The target is a DUF1330 domain-containing protein from Ktedonobacterales.

Target sequence: MAAYLVFDVEKITDVEMMMEYRRLAAPTLKEYGVKFLVEGGGPYEVIEGERPTQGLVILQFEDTDHFRRWFNSSEYQEARKLRLRSSTAQVILIEGQ

Starting nanobody, numbered sequentially along the chain: QVQLVESGGGMVQPGGSLRLSCAASGFTSRIIVMSWVRRAPGKGPEWVSTINWASGYTSYADSVKGRFTISRDNAKNTLYLQMNSLKPEDTALYYCTAWARPEGGSAWDATLYWGQGTQVTVSS

Folding the sequences together gives this model.
Amino acid sequence: MAAYLVFDVEKITDVEMMMEYRRLAAPTLKEYGVKFLVEGGGPYEVIEGERPTQGLVILQFEDTDHFRRWFNSSEYQEARKLRLRSSTAQVILIEGQ
Amino acid sequence: QVQLVESGGGMVQPGGSLRLSCAASGFTSRIIVMSWVRRAPGKGPEWVSTINWASGYTSYADSVKGRFTISRDNAKNTLYLQMNSLKPEDTALYYCTAWARPEGGSAWDATLYWGQGTQVTVSS
Repeated sequence: MAAYLVFDVEKITDVEMMMEYRRLAAPTLKEYGVKFLVEGGGPYEVIEGERPTQGLVILQFEDTDHFRRWFNSSEYQEARKLRLRSSTAQVILIEGQ
Repeated sequence: QVQLVESGGGMVQPGGSLRLSCAASGFTSRIIVMSWVRRAPGKGPEWVSTINWASGYTSYADSVKGRFTISRDNAKNTLYLQMNSLKPEDTALYYCTAWARPEGGSAWDATLYWGQGTQVTVSS
């Protein structure tokens, strides 16, 4: 069953550090074969609700074990420190059917 | 030929107001977000506010919330920052930034562009 990781970004508080995060994180996604479903930065429309958001990123994994191998990798965890210091977001793992 | 040009800076007394503008030109790709970032003397860059270019969704640093308002005019490709109730600690060089994807590229190929900055000085 596919697994999906959703980044719902509220604020970017250090733009340069966020870009460094993306520079370090991108090769980890490629190495582990992670697919972008929604890359972020595209147009979106809120149909109902008042949830504030700067945009969404959605990644697809083969399963939750695939997600955990990538997420727990030392390379991604080092990059993640920069994301945590440069932004606020909710990051949610969702299993598909 | 991407260009971001800020204007509207100057000297004001504490409690005063200024409106900054940033004209964006030469983008052949879609702008994702635009932001204001400031650099005070002797300090690194500090994020001030961001607006999602398509949706108009905004966010603010706690230090400026309630005093500053970010807005945009998509027809003119212009970003604004209305700064009210200015304090000496708001003194900084204010930069306009744009996070934009290149033509034919993915969002993860997006580049951050910087303007030259406009100086804001708040002093009694």

All structures and effects on binding here are computed, not measured, and may be mistaken.

## Variant 1

With R30->S/R101->Y/L112->I in the starting nanobody, computed binding goes down. S30 gives up the packing that R30 has against target P43, and Y101 loses a faint contact with target G40, while I112 still meets target V15 and M19. Binder W108 also loses its hydrogen bond to the target E39 backbone. Any of these losses could contribute, and the starting design remains the current lead.

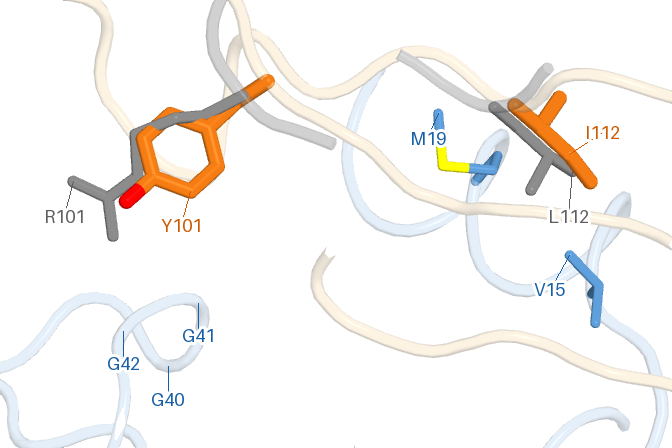
Binder L112->I and R101->Y near target V15, M19 and G40, with old side chains gray, new ones orange and target residues blue. Throughout, dashed lines are the polar contacts of just the one model drawn; the text follows the consensus of the predictions, so the two can differ.

## Variant 2

R30->D/W99->Y/W108->E is predicted to weaken binding greatly, and no reliable complex emerges. In the current lead, CDR3 residue W99 lies against target I12, M18 and R22, and binder W108 against target R22, A26, L29, F36 and E39. Glutamate probably suits the latter patch poorly, since much of it is nonpolar, though its effect is not isolated.

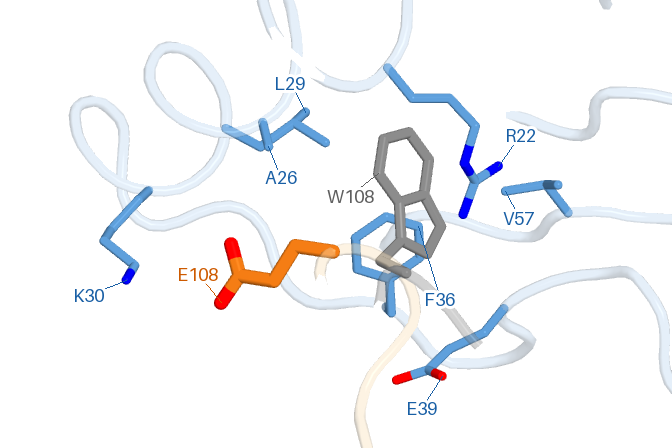
Binder W108->E with target R22, A26, L29, F36 and E39.

## Variant 3

R30->H/N52->Q/Y57->F comes out behind in the prediction. H30 loses touch with target P43. In CDR2, Q52 rests on target Q54 but lacks the hydrogen bond that N52 makes to its backbone, perhaps because the longer side chain misplaces the amide. F57 adds a contact with target V46, which does not rescue the set.

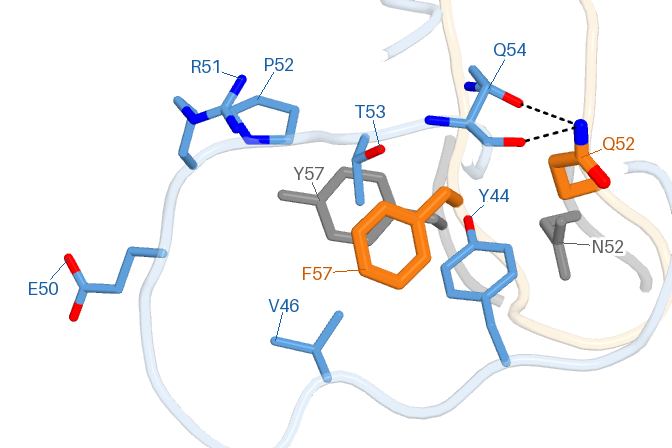
Binder Y57->F and N52->Q with target Y44, V46, P52, T53 and Q54.

## Variant 4

Predicted affinity increases with V33->Y/S55->T/A107->L. In CDR1, V33 only grazes target Q54, whereas Y33 fits against target I12, G41 and Q54 and hydrogen-bonds to the Q54 backbone. T55 trades a hydrogen bond to target Y44 for added packing on P43. L107 keeps its backbone hydrogen bonds to target R22 and E39 and now also lies against E39 and G40. The larger side chains plausibly fill unused space, though none can be credited alone. This variant becomes the current lead.

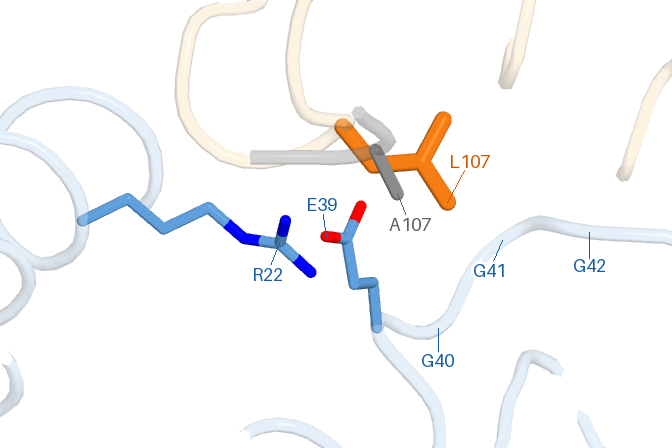
Binder A107->L with target R22, E39 and G40.

## Variant 5

T50->E/T55->E/L107->M is far inferior to the current lead by the score. The nanobody cannot be placed with confidence, so only the old contacts offer clues. Binder T50 sits close to target I12 and Q54, and binder T55 against target P43 and Y44. Burying carboxylates beside these uncharged residues may be costly.

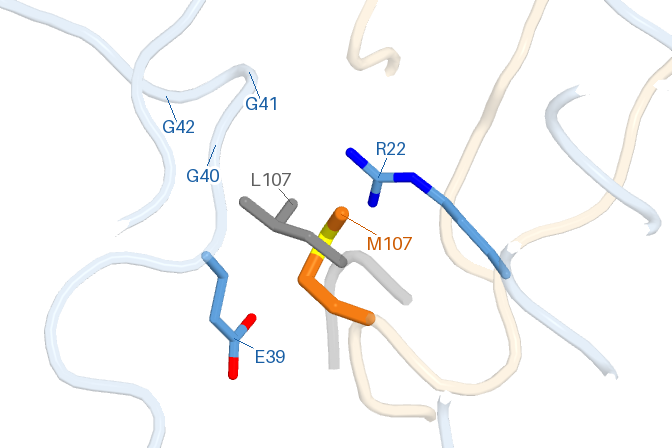
Binder L107->M, laid onto the earlier design's pose, with target R22, E39 and G40.

## Variant 6

For S35->Y/T111->W/L112->E, predicted affinity decreases. Y35 gains packing on target I12 and V15, and W111, like the threonine, only brushes target M19. E112 keeps the leucine's contacts with target V15, E16 and M19 but brings a negative charge close to E16. That repulsion may contribute, as may the loss of a hydrogen bond from the binder Y60 backbone to target K11.

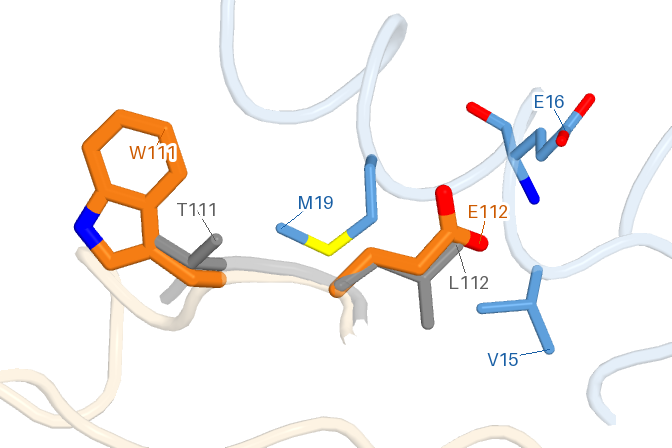
Binder L112->E and T111->W with target V15, E16 and M19.

## Variant 7

Y33->T/T55->I/L107->Q comes out far behind in the prediction, with no dependable binding mode. It alters all three positions changed in variant 4. Threonine is probably too short to span target I12, G41 and Q54 as Y33 does, but the similarly small valine supports a complex in the starting design, so the other substitutions may well share the blame.

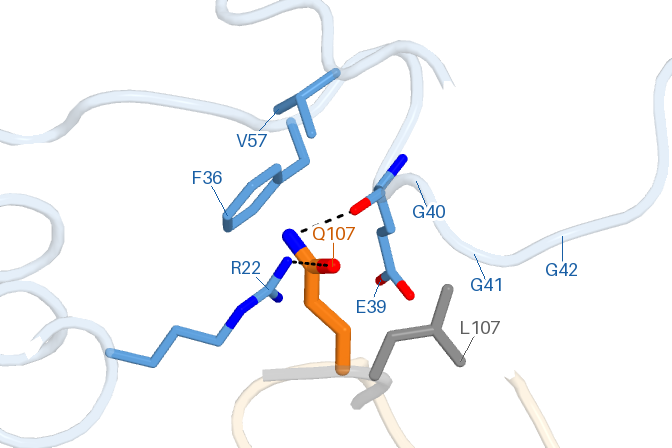
Binder L107->Q with target R22, F36, E39 and G40.

## Variant 8

T111->E alone leaves computed binding about level. Both side chains at this CDR3 position make only marginal contact with target M19, which suggests a peripheral site with room for a charge. The substitution is not kept.

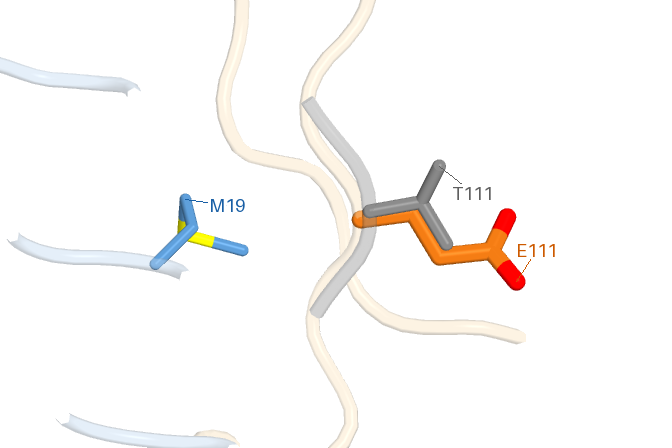
Binder T111->E with target M19.

## Variant 9

R30->T/S35->T/Y57->A roughly ties with the current lead by the score and is not carried forward. Binder position 30 has no stable contact before or after, and position 35 still just skims target V15. A57 sheds the ring's packing on target P52, T53 and Q54 but hydrogen-bonds to Q54 through its own backbone. The ring appears dispensable in this setting.

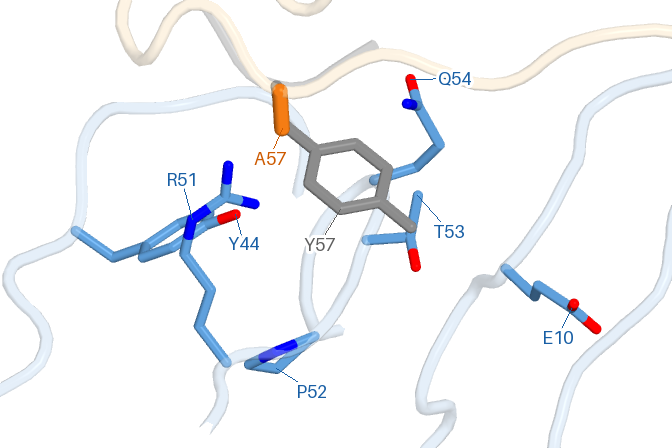
Binder Y57->A with target P52, T53 and Q54.

## Variant 10

Computed binding goes down sharply with A54->N/Y57->S/W99->F. In the current lead, binder A54 touches target P43, binder Y57 covers target P52 to Q54, and binder W99 meets target I12, M18, M19 and R22. The variant yields no trustworthy complex, so contacts cannot show whether one substitution or the combination is responsible.

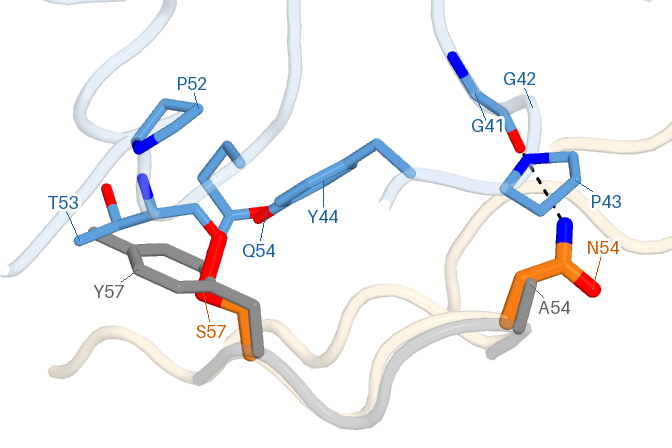
Binder Y57->S and A54->N with target P43, P52, T53 and Q54.

## Variant 11

Predicted affinity is essentially unchanged by S106->G. The CDR3 serine hardly reaches target E39 and glycine makes no lasting contact, so this side chain seems to contribute little. Variant 4 stays the current lead.

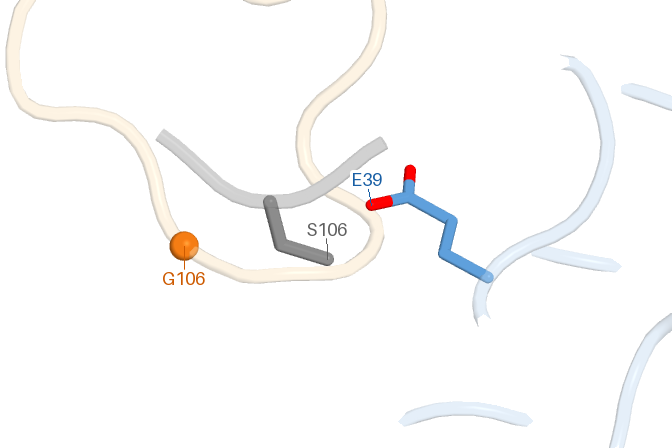
Binder S106->G with target E39.

## Variant 12

Y33->Q/Y57->S/W99->M is inferior by the score. Q33 retains only a glancing contact with target I12, losing the tyrosine's packing and hydrogen bond. M99 holds target M19 and R22 but lets go of I12 and M18, and binder Y60 loses its backbone bond to target K11. S57 forms hydrogen bonds with target Y44, T53 and Q54, yet these apparently cannot make up for the losses.

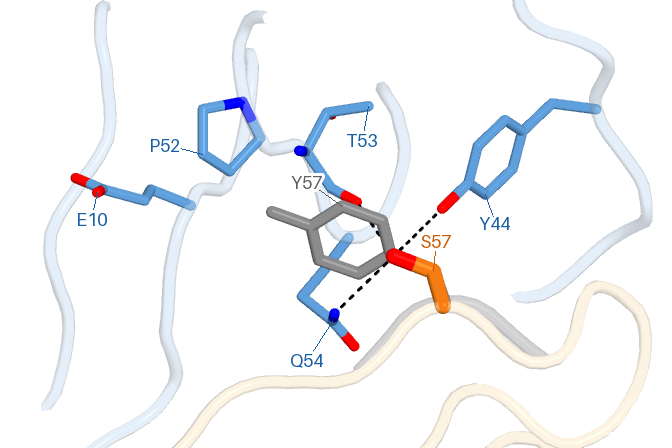
Binder Y57->S with target Y44, T53 and Q54.

## Variant 13

On its own, T50->R is predicted to weaken binding severely, leaving no credible docked arrangement. The small CDR2 threonine lies at the edge of contact with target I12 and Q54. Arginine may be too bulky here, or its charge may be hard to bury. A light contact evidently does not mean that a position is free to change.

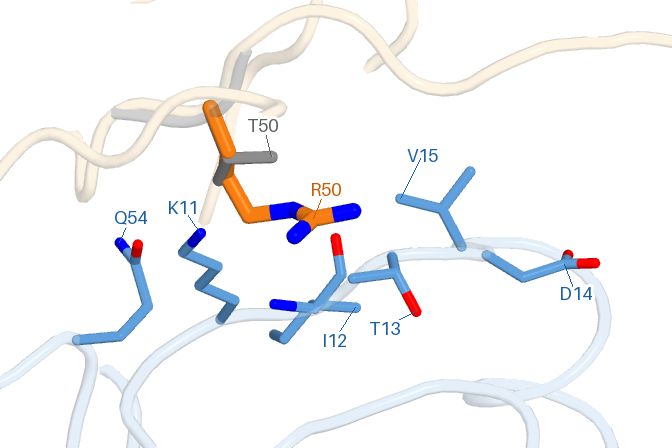
Binder T50->R, laid onto the earlier design's pose, with target K11, I12 and Q54.

## Variant 14

With Y33->F/N52->P/Y57->R, predicted affinity decreases steeply, and the nanobody's placement becomes uncertain. Binder Y33 and N52 both hydrogen-bond to the target Q54 backbone in the current lead, which the side chains of phenylalanine and proline cannot do. Proline may also distort CDR2, and the part played by R57 is unresolved.

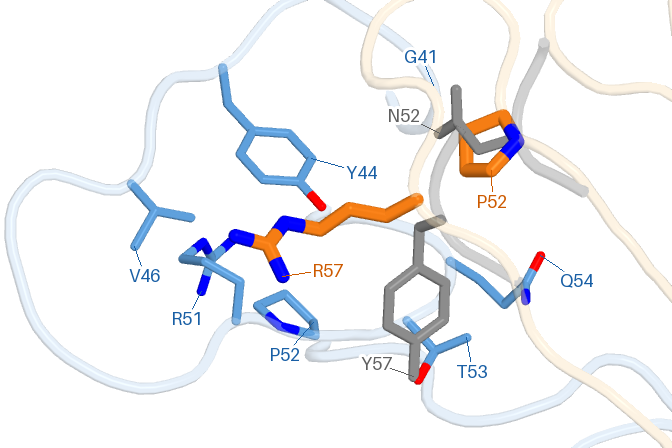
Binder Y57->R and N52->P with target Y44, P52, T53 and Q54.

## Variant 15

T50->R/I51->Y/W108->Q lands far behind in the prediction, again without a reliable complex. R50 could account for this alone, given variant 13. The cost of removing W108 from target Y21, R22, F36 and E39 is therefore unclear, as is that of enlarging binder I51, which scarcely touches target Q54.

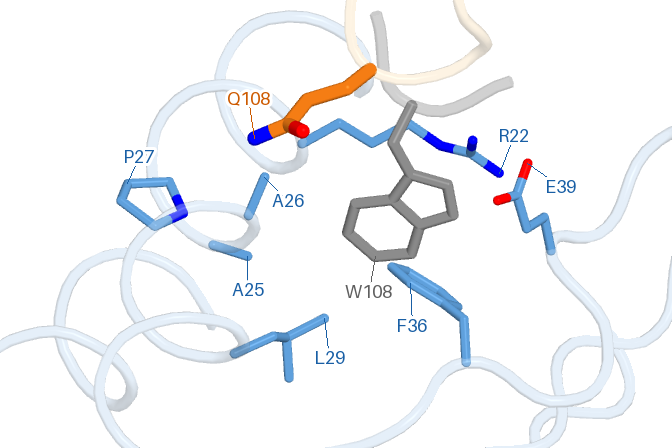
Binder W108->Q, laid onto the earlier design's pose, with target R22, L29, F36 and E39.

## Variant 16

I32->Y/W99->F/W108->F is superior by the score. Y32 keeps contact with target G41 and adds E39. F108 stays on target F36 but leaves Y21, R22 and E39, including a hydrogen bond, for the helix residues A26, L29 and K30. F99 covers less than the tryptophan, retaining target M19 and R22.

Elsewhere, binder Y33, N52 and L107 gain packing on target G40, G41 and F36, respectively, while Y33 loses its hydrogen bond to target Q54 and L107 its bond to target E39. The smaller CDR3 rings may let the loops settle more snugly, although Y32 could equally drive the gain. All three substitutions pass into the current lead.

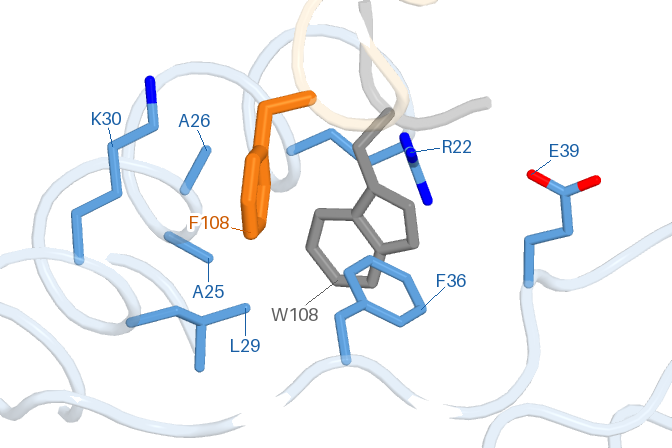
Binder W108->F with target A26, L29, K30 and F36.

## Variant 17

When A54->N is added to variant 16, computed binding goes up. The alanine touches only target P43, while N54 also lies against target G42 and hydrogen-bonds to the G41 backbone. Glycines leave the main chain accessible, which likely suits a short amide. Binder Y32 gains contact with target G40, and binder F99 with target E39. The substitution is kept. Both N54 and F99 also appear in variant 10, so that poor result seems to depend on S57 or on the surrounding sequence.

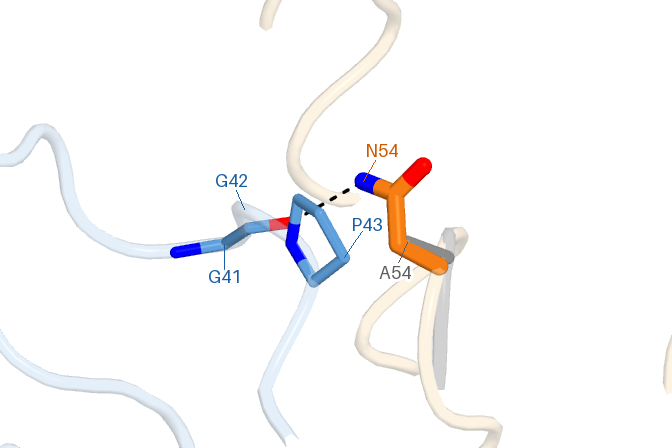
Binder A54->N with target G41, G42 and P43.

## Final design

Variant 17 is the best design overall and comes out far ahead of the start in the prediction. It carries I32->Y/V33->Y/A54->N/S55->T/W99->F/A107->L/W108->F, and its interface is modelled with confidence.

Final sequence: QVQLVESGGGMVQPGGSLRLSCAASGFTSRIYYMSWVRRAPGKGPEWVSTINWNTGYTSYADSVKGRFTISRDNAKNTLYLQMNSLKPEDTALYYCTAFARPEGGSLFDATLYWGQGTQVTVSS

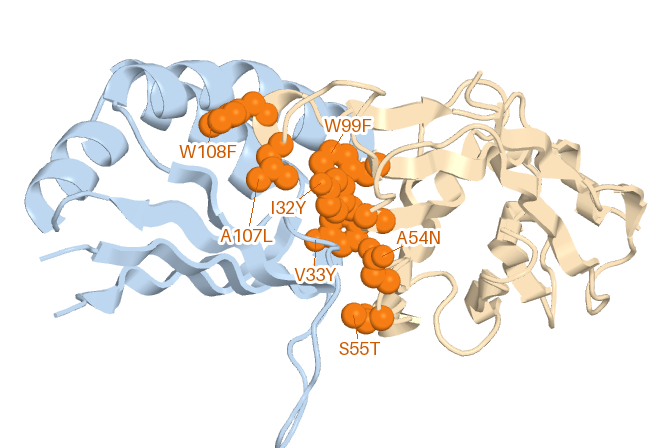
The whole final complex, with the target pale blue, the binder pale orange and side chains that differ from the start as orange spheres.

The predictions favor a binder that covers the target's E39 to Y44 loop with rings and small, neutral polar groups. Tyrosines at binder positions 32 and 33 lie over the loop's glycines, with Y33 and N54 hydrogen-bonding to the target G41 backbone and binder T55 resting on target P43 and Y44. Binder N52, S59 and the backbone at 57 hold target Q54 through hydrogen bonds, while framework W47 sits on target K11 to T13.

On the helical side, the favored side chains are hydrophobic: binder F99 against target M18, M19 and R22, binder F108 against target A26, L29, K30 and F36, binder L107 against target F36, and binder L112 against target V15 and M19. Of the retained substitutions, only N54 is shown to help by itself; the rest are supported as sets.

The predictions argue most directly against arginine at binder position 50. Less certainly, since the evidence comes from combined substitutions, they disfavor glutamate at 50, 55, 108 or 112 and the replacement of Y33 or N52. Glycine at 106 and glutamate at 111 are tolerated but bring no predicted gain.